# Redesigning a minibinder for YjbR

Our target is the YjbR protein from Sphingomonadales: MKDWAAVADYALSLPETEASTSYGQPAIKTRGKMFVSTGHVDGSFHVRSPHDEKAVLIATDPDSFWQTAHYETWPGLLVRYGTHDPERVACVIARAWWDQASARQRKAYGDRP

We start from this minibinder: MSNITPEELFKKLKSMSKGDYDIFVDIAFRTIESELKEGKSLKEILKGLLEELDDDIEDIEDYIKKNKKSREDVYGLKRFLEAMRELIKELLQ

Here is the predicted structure of the unmutated complex.
């Protein structure tokens, strides 16, 4: 994904999503729960991800997925814009949405991406 | 509303963080600075921060339920966010 507009466009294509803010930064939410935001680091966006999964993302593609030391406790990570694997990035965003979704939304959607 | 200045609030939050949660303190402070420049009162800003903290704490609680208690540092993060929320509640009293 090349920029925030592309990230937001994809995120808003997911069910029951809305554009909002998180700590003064653009964010996309489902049912008031944020799963992706511009965050506070230039050239990257923030996405929710469980600790075990983000560790794998960072280990297998550190050019795309990263974090600062202060983010280690937070279940989320940073994603650089313009990665070489946009389909994997889209999957991470869809997982973040699914993890924030209600049981009804998950059932309607299907398996976790 | 308490007589605290934004700088005093920042110093207090940094002291509570003890280096471990400085990113969350820095985010909160940048939000305060930006909204003051927009003309909002500190009271309005702190009310908005309470809503953000409530959401984050709820998200962390849901995360803990889904991921079994395997990470002690996530509980530490939750306790810090709860302490920040309580301080802000006291200031708004």
């Amino acid at each position: 994904m090349k920029d925030w507009a592309a990230v937001a466009d994809y995120a808003l294509s997911l069910p029951e999503t809305e554009a909002s803010t998180s700590y003064g930064q653009p964010a996309i939410k489902t049912r008031g729960k944020m799963f992706v935001s511009t965050g506070h680091v230039d050239g990257s966006f923030h996405v929710r991800s469980p600790h075990d999964e983000k560790a794998v993302l960072i280990a297998t593609d550190p050019d795309s997925f990263w974090q600062t030391a202060h983010y280690e406790t937070w279940p989320g990570l940073l994603v650089r814009y313009g990665t070489h694997d946009p389909e994997r990035v889209a999957c991470v965003i869809a997982r973040a949405w699914w993890d924030q979704a209600s049981a009804r939304q998950r059932k309607a959607y299907g398996d976790r991406p | 509303m308490s007589n605290i200045t934004p700088e005093e609030l920042f110093k207090k939050l940094k002291s509570m963080s003890k280096g471990d949660y400085d990113i969350f303190v820095d985010i909160a402070f940048r939000t305060i600075e930006s909204e003051l420049k927009e003309g909002k009162s500190l009271k309005e800003i702190l009310k908005g921060l309470l809503e953000e903290l409530d959401d984050d704490i709820e998200d962390i609680e849901d995360y803990i339920k889904k991921n079994k208690k395997s990470r002690e540092d996530v509980y530490g993060l939750k306790r810090f966010l709860e302490a920040m929320r309580e301080l802000i509640k006291e200031l708004l009293q």

None of these binders has been made or tested, so every structure and binding effect is a prediction.

## D55N

We begin with D55N, which is predicted to bind more tightly. In the binder's third helix, the aspartate only grazes target G32, and the asparagine grazes K29 and G32. Such faint contacts don't explain the gain, but this mutant becomes our parent sequence.

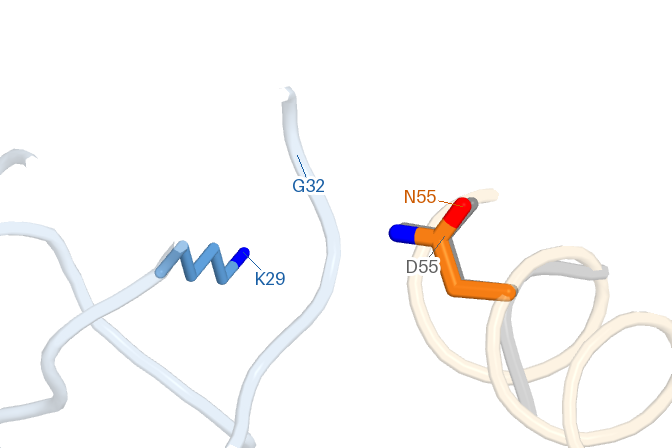
D55N near target K29 and G32, with the old side chain gray, the new one orange and target residues blue. Each close-up shows one of several predicted models, with close polar atoms joined by dashes; the text follows the consensus of the predictions, so the two can differ.

## E52D and V74I

Next, E52D with V74I is expected to enhance affinity. The shorter acid in helix 3 keeps its contacts with target S22 and Y23 and adds a hydrogen bond from its own backbone to Y23. In helix 4, isoleucine rests against target T73, which valine only brushes. Either replacement could improve the fit, and both go forward.

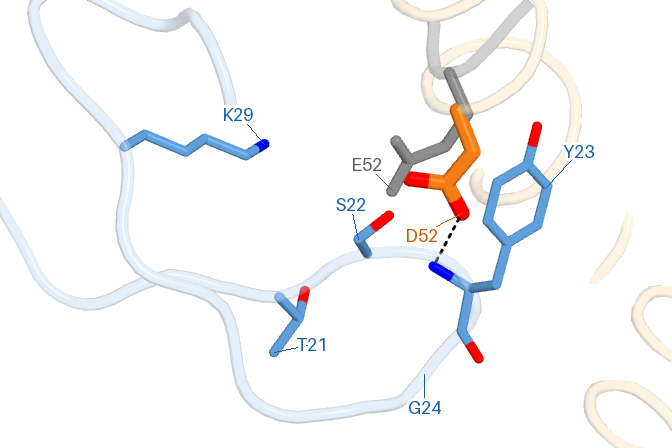
E52D beside target S22, Y23 and K29.

## D59N

D59N is predicted to bind far more weakly. In helix 3, the aspartate forms salt bridges with target K33 and R48 and a hydrogen bond to Q100. The neutral amide merely lies against R48, so those lost interactions probably account for the drop. We keep the parent sequence.

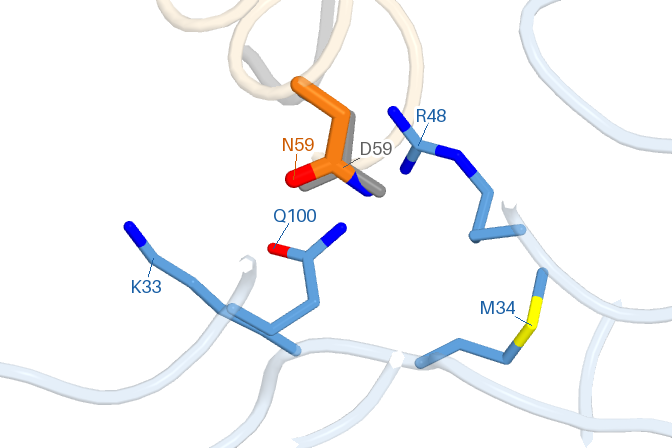
D59N among target K33, R48 and Q100.

## I23W and I60F

Together, I23W and I60F leave predicted binding about the same. Tryptophan in helix 2 reaches beyond target H70 and Y71 to W74, while phenylalanine in helix 3 extends from target W74 to T73 and P75. But binder D59 loses its salt bridge to target K33, perhaps offsetting the extra packing. The parent sequence stays.

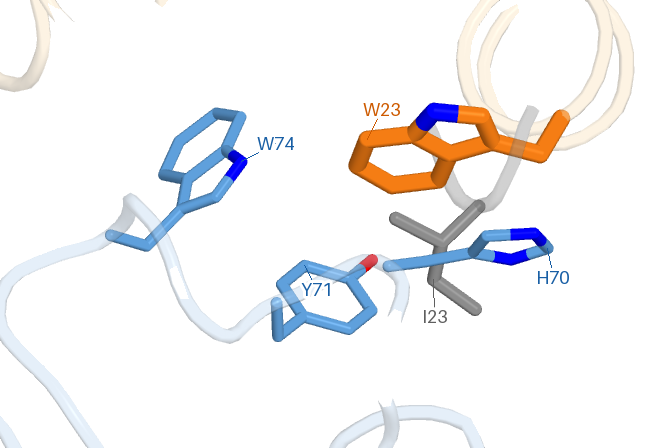
I23W with target H70, Y71 and W74.

## L77F

L77F is predicted to destabilize the complex. This helix 4 position retains target T73 and W74 and gains H70, but binder G19 loses its backbone hydrogen bond to that histidine, and binder I23 loses target Y71. The larger ring may displace its neighbors, and we leave it behind.

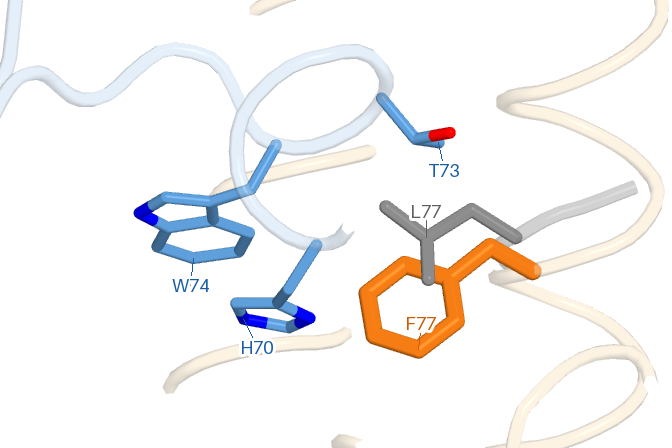
L77F next to target H70, T73 and W74.

## I23W, D59N and I60F

Now we combine I23W, D59N and I60F, and the mutant is predicted to bind better. The aromatic rings again spread over the patch around target W74. This time binder N59 keeps the hydrogen bond to target Q100, and binder N55 settles against target K33.

Notice that a harmful replacement and a neutral pair add up to a gain. Since the aromatic pair already breaks position 59's bridge to target K33, removing the charge may now cost less. All three enter the parent sequence.

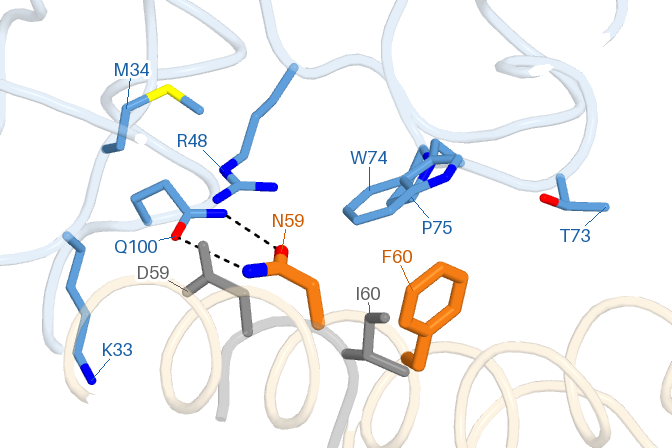
D59N and I60F with target K33, R48, W74, P75 and Q100.

## F29Y

With F29Y, expected affinity is essentially unchanged. Neither ring at this helix 2 position makes lasting contact with the target, so the added hydroxyl presumably finds no partner there. We keep phenylalanine.

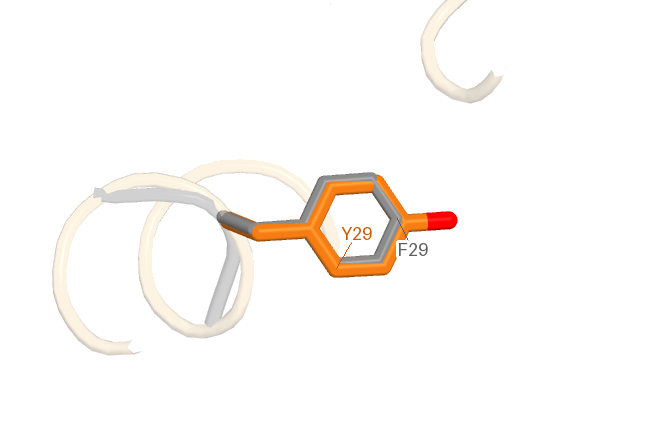
F29Y, with no target residue near enough to show.

## D52S, D56N and R71Y

The mutant carrying D52S, D56N and R71Y is predicted to bind far worse. In the parent sequence, both aspartates hydrogen-bond to target Y23 and pair with target K29 and R48, respectively, while the binder's loop residue R71 only skims the surface. The mutant cannot be placed reliably, so its contacts are unknown. Losing the acids is a plausible cause, and we discard the set.

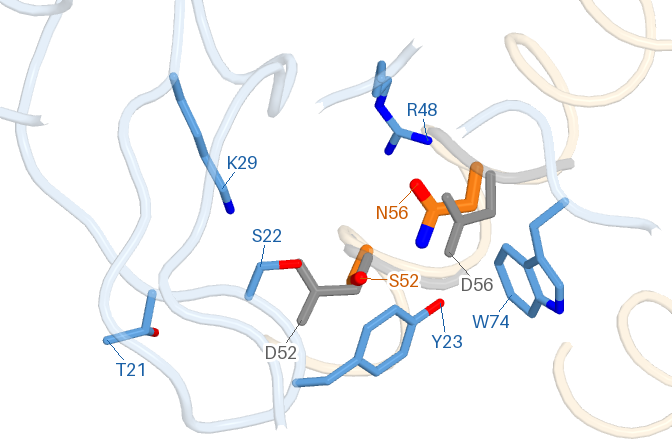
D52S and D56N, overlaid on the parent sequence's pose, near target Y23, K29 and R48.

## K14L, N59T and S70P

K14L, N59T and S70P make little difference to predicted binding. Threonine, also small and polar, preserves asparagine's contact with target R48 and hydrogen bond to Q100. Binder positions 14, in helix 1, and 70, in a loop, have no stable target contact before or after. The parent sequence stands.

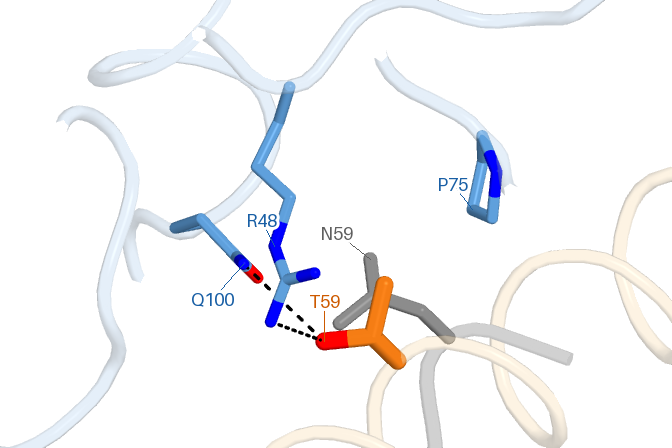
N59T beside target R48, P75 and Q100.

## W23M

W23M is expected to reduce affinity sharply. Tryptophan spans target H70, Y71 and W74, whereas methionine reaches only H70. Binder N55 also loses hydrogen bonds to target M34 and R48. A flexible chain apparently cannot stand in for the broad ring in this background, so tryptophan stays.

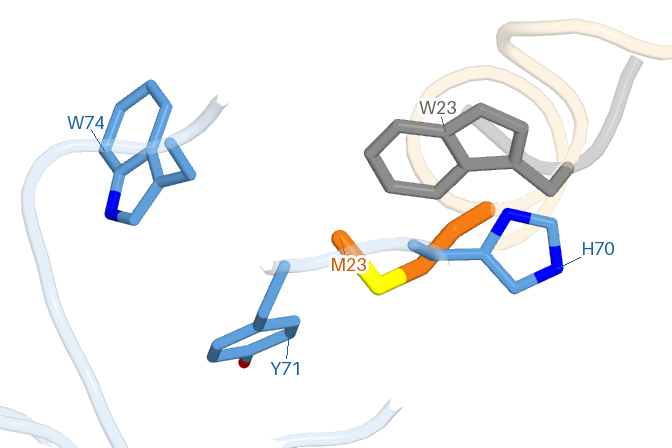
W23M facing target H70, Y71 and W74.

## A28V, S34N and L50A

With A28V, S34N and L50A, we get about the same predicted affinity. These positions in helices 2 and 3 make no persistent target contact in either version. Binder L53 picks up target Y23 without evident benefit, and nothing goes forward.

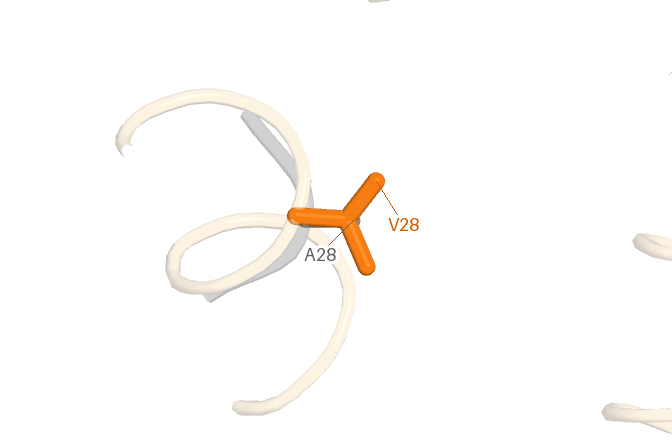
A28V, with no target residue close enough to draw.

## L81Q

L81Q is predicted to bind more weakly. Leucine in helix 4 sits against target W74, while glutamine only brushes it and Y23. A polar amide is probably a poorer partner for that aromatic surface, and we retain leucine.

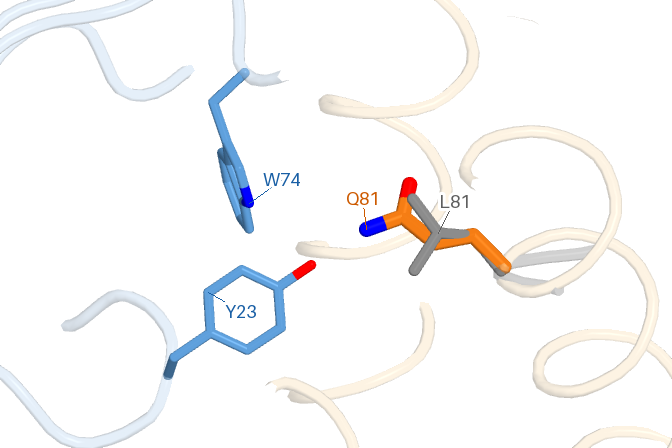
L81Q near target Y23 and W74.

## T31L, L49G and R71Q

T31L, L49G and R71Q are predicted to destabilize the complex greatly. In helix 2, L31 touches target Y23 and H40 but lacks threonine's hydroxyl for bonding to the Y23 backbone. G49 gives up contact with that tyrosine and may loosen helix 3, while Q71 loses arginine's faint contacts. Binder N55 also sheds hydrogen bonds. We can't apportion the blame, and we keep none of these.

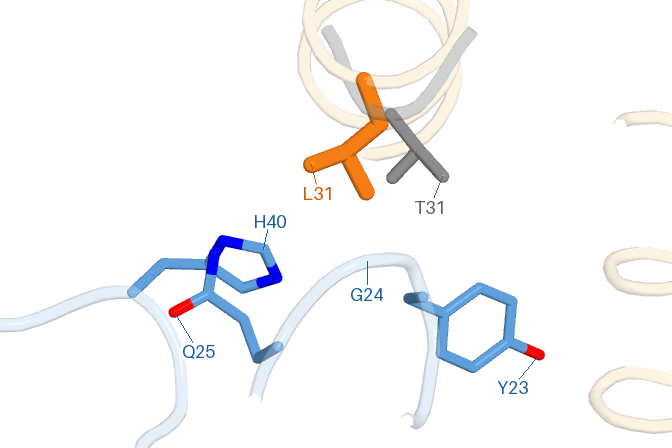
T31L with target Y23, G24 and H40.

## R30N, S70P and L77F

The mutant with R30N, S70P and L77F is predicted to bind about as well as the parent sequence. Binder positions 30, in helix 2, and 70 remain off the interface, and F77 touches target W74 as leucine does. Binder L81 loses that tryptophan, but a new salt bridge from binder E51 to target K29 may compensate. Our parent sequence is unchanged.

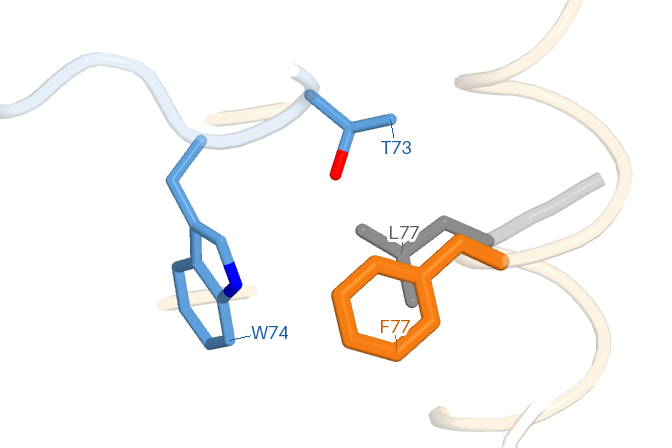
L77F alongside target T73 and W74.

## D56N

D56N on its own is expected to reduce affinity. The amide preserves the hydrogen bond to target Y23 and the packing against Y23 and W74, but the salt bridge to R48 disappears. With shape nearly constant, we can infer that the charge matters. Aspartate stays.

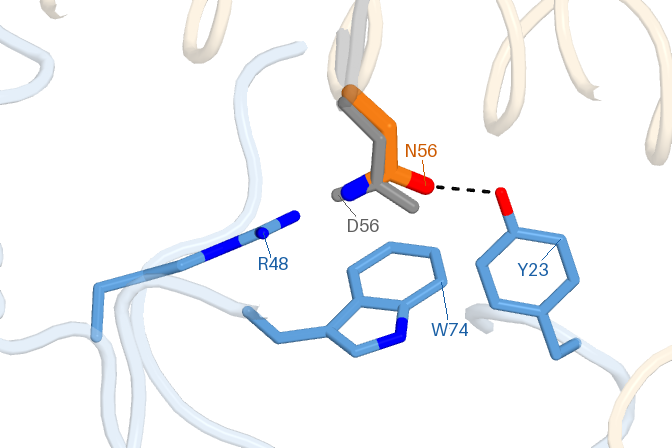
D56N among target Y23, R48 and W74.

## F10R, S34N and L77F

Combining F10R, S34N and L77F gives a mutant predicted to bind far worse. Binder positions 10 and 34 stay clear of the interface, and position 77 still meets target W74, but binder W23 and L81 both lose it. Arginine in helix 1 might disturb the fold, although no mutant isolates it. We set these aside.

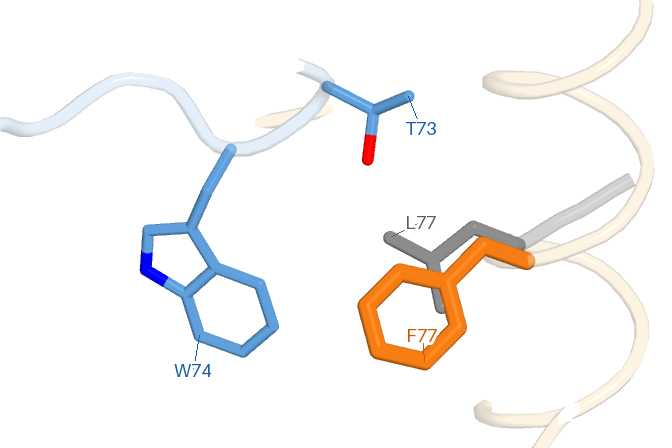
L77F with target T73 and W74.

## What this target wants

The best design carries I23W, E52D, D55N, D59N, I60F and V74I, and is predicted to bind far more tightly than our starting minibinder.

Here is its sequence: MSNITPEELFKKLKSMSKGDYDWFVDIAFRTIESELKEGKSLKEILKGLLEDLDNDIENFEDYIKKNKKSREDIYGLKRFLEAMRELIKELLQ

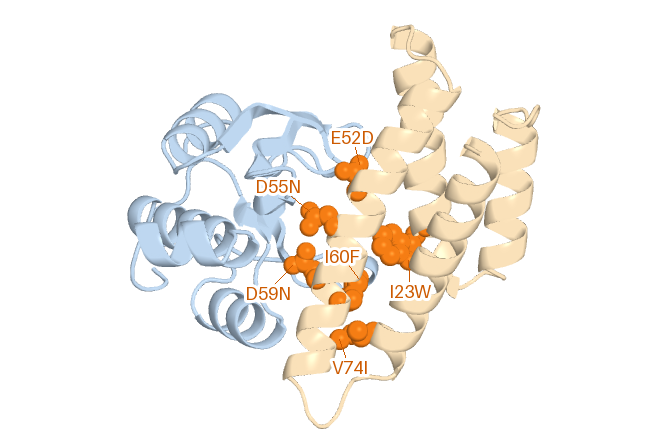
The final complex, with the target pale blue, the binder pale orange and the replaced side chains as orange spheres.

First, the predictions favor broad hydrophobic cover around target W74: aromatics at binder positions 23 and 60, supported by F24 and leucines at 77 and 81. The new rings pay off once N59 joins them.

Second, they favor enclosing target Y23, with hydrogen bonds from binder T31, D52 and D56 and nonpolar contact from L49.

Third, they favor selective placement of charge: aspartates at binder positions 52 and 56 facing target K29 and R48, and neutral polar side chains at 55 and 59 near target Q100.

So the predictions advise against neutralizing binder position 56, putting methionine at 23 or glutamine at 81, and removing the charge at 59 without the aromatic pair. Phenylalanine at 77 brings no gain in any mutant we see. Replacements away from the interface are mostly neutral, but treat hydrophobic residues such as binder F10 cautiously, since they may support the fold.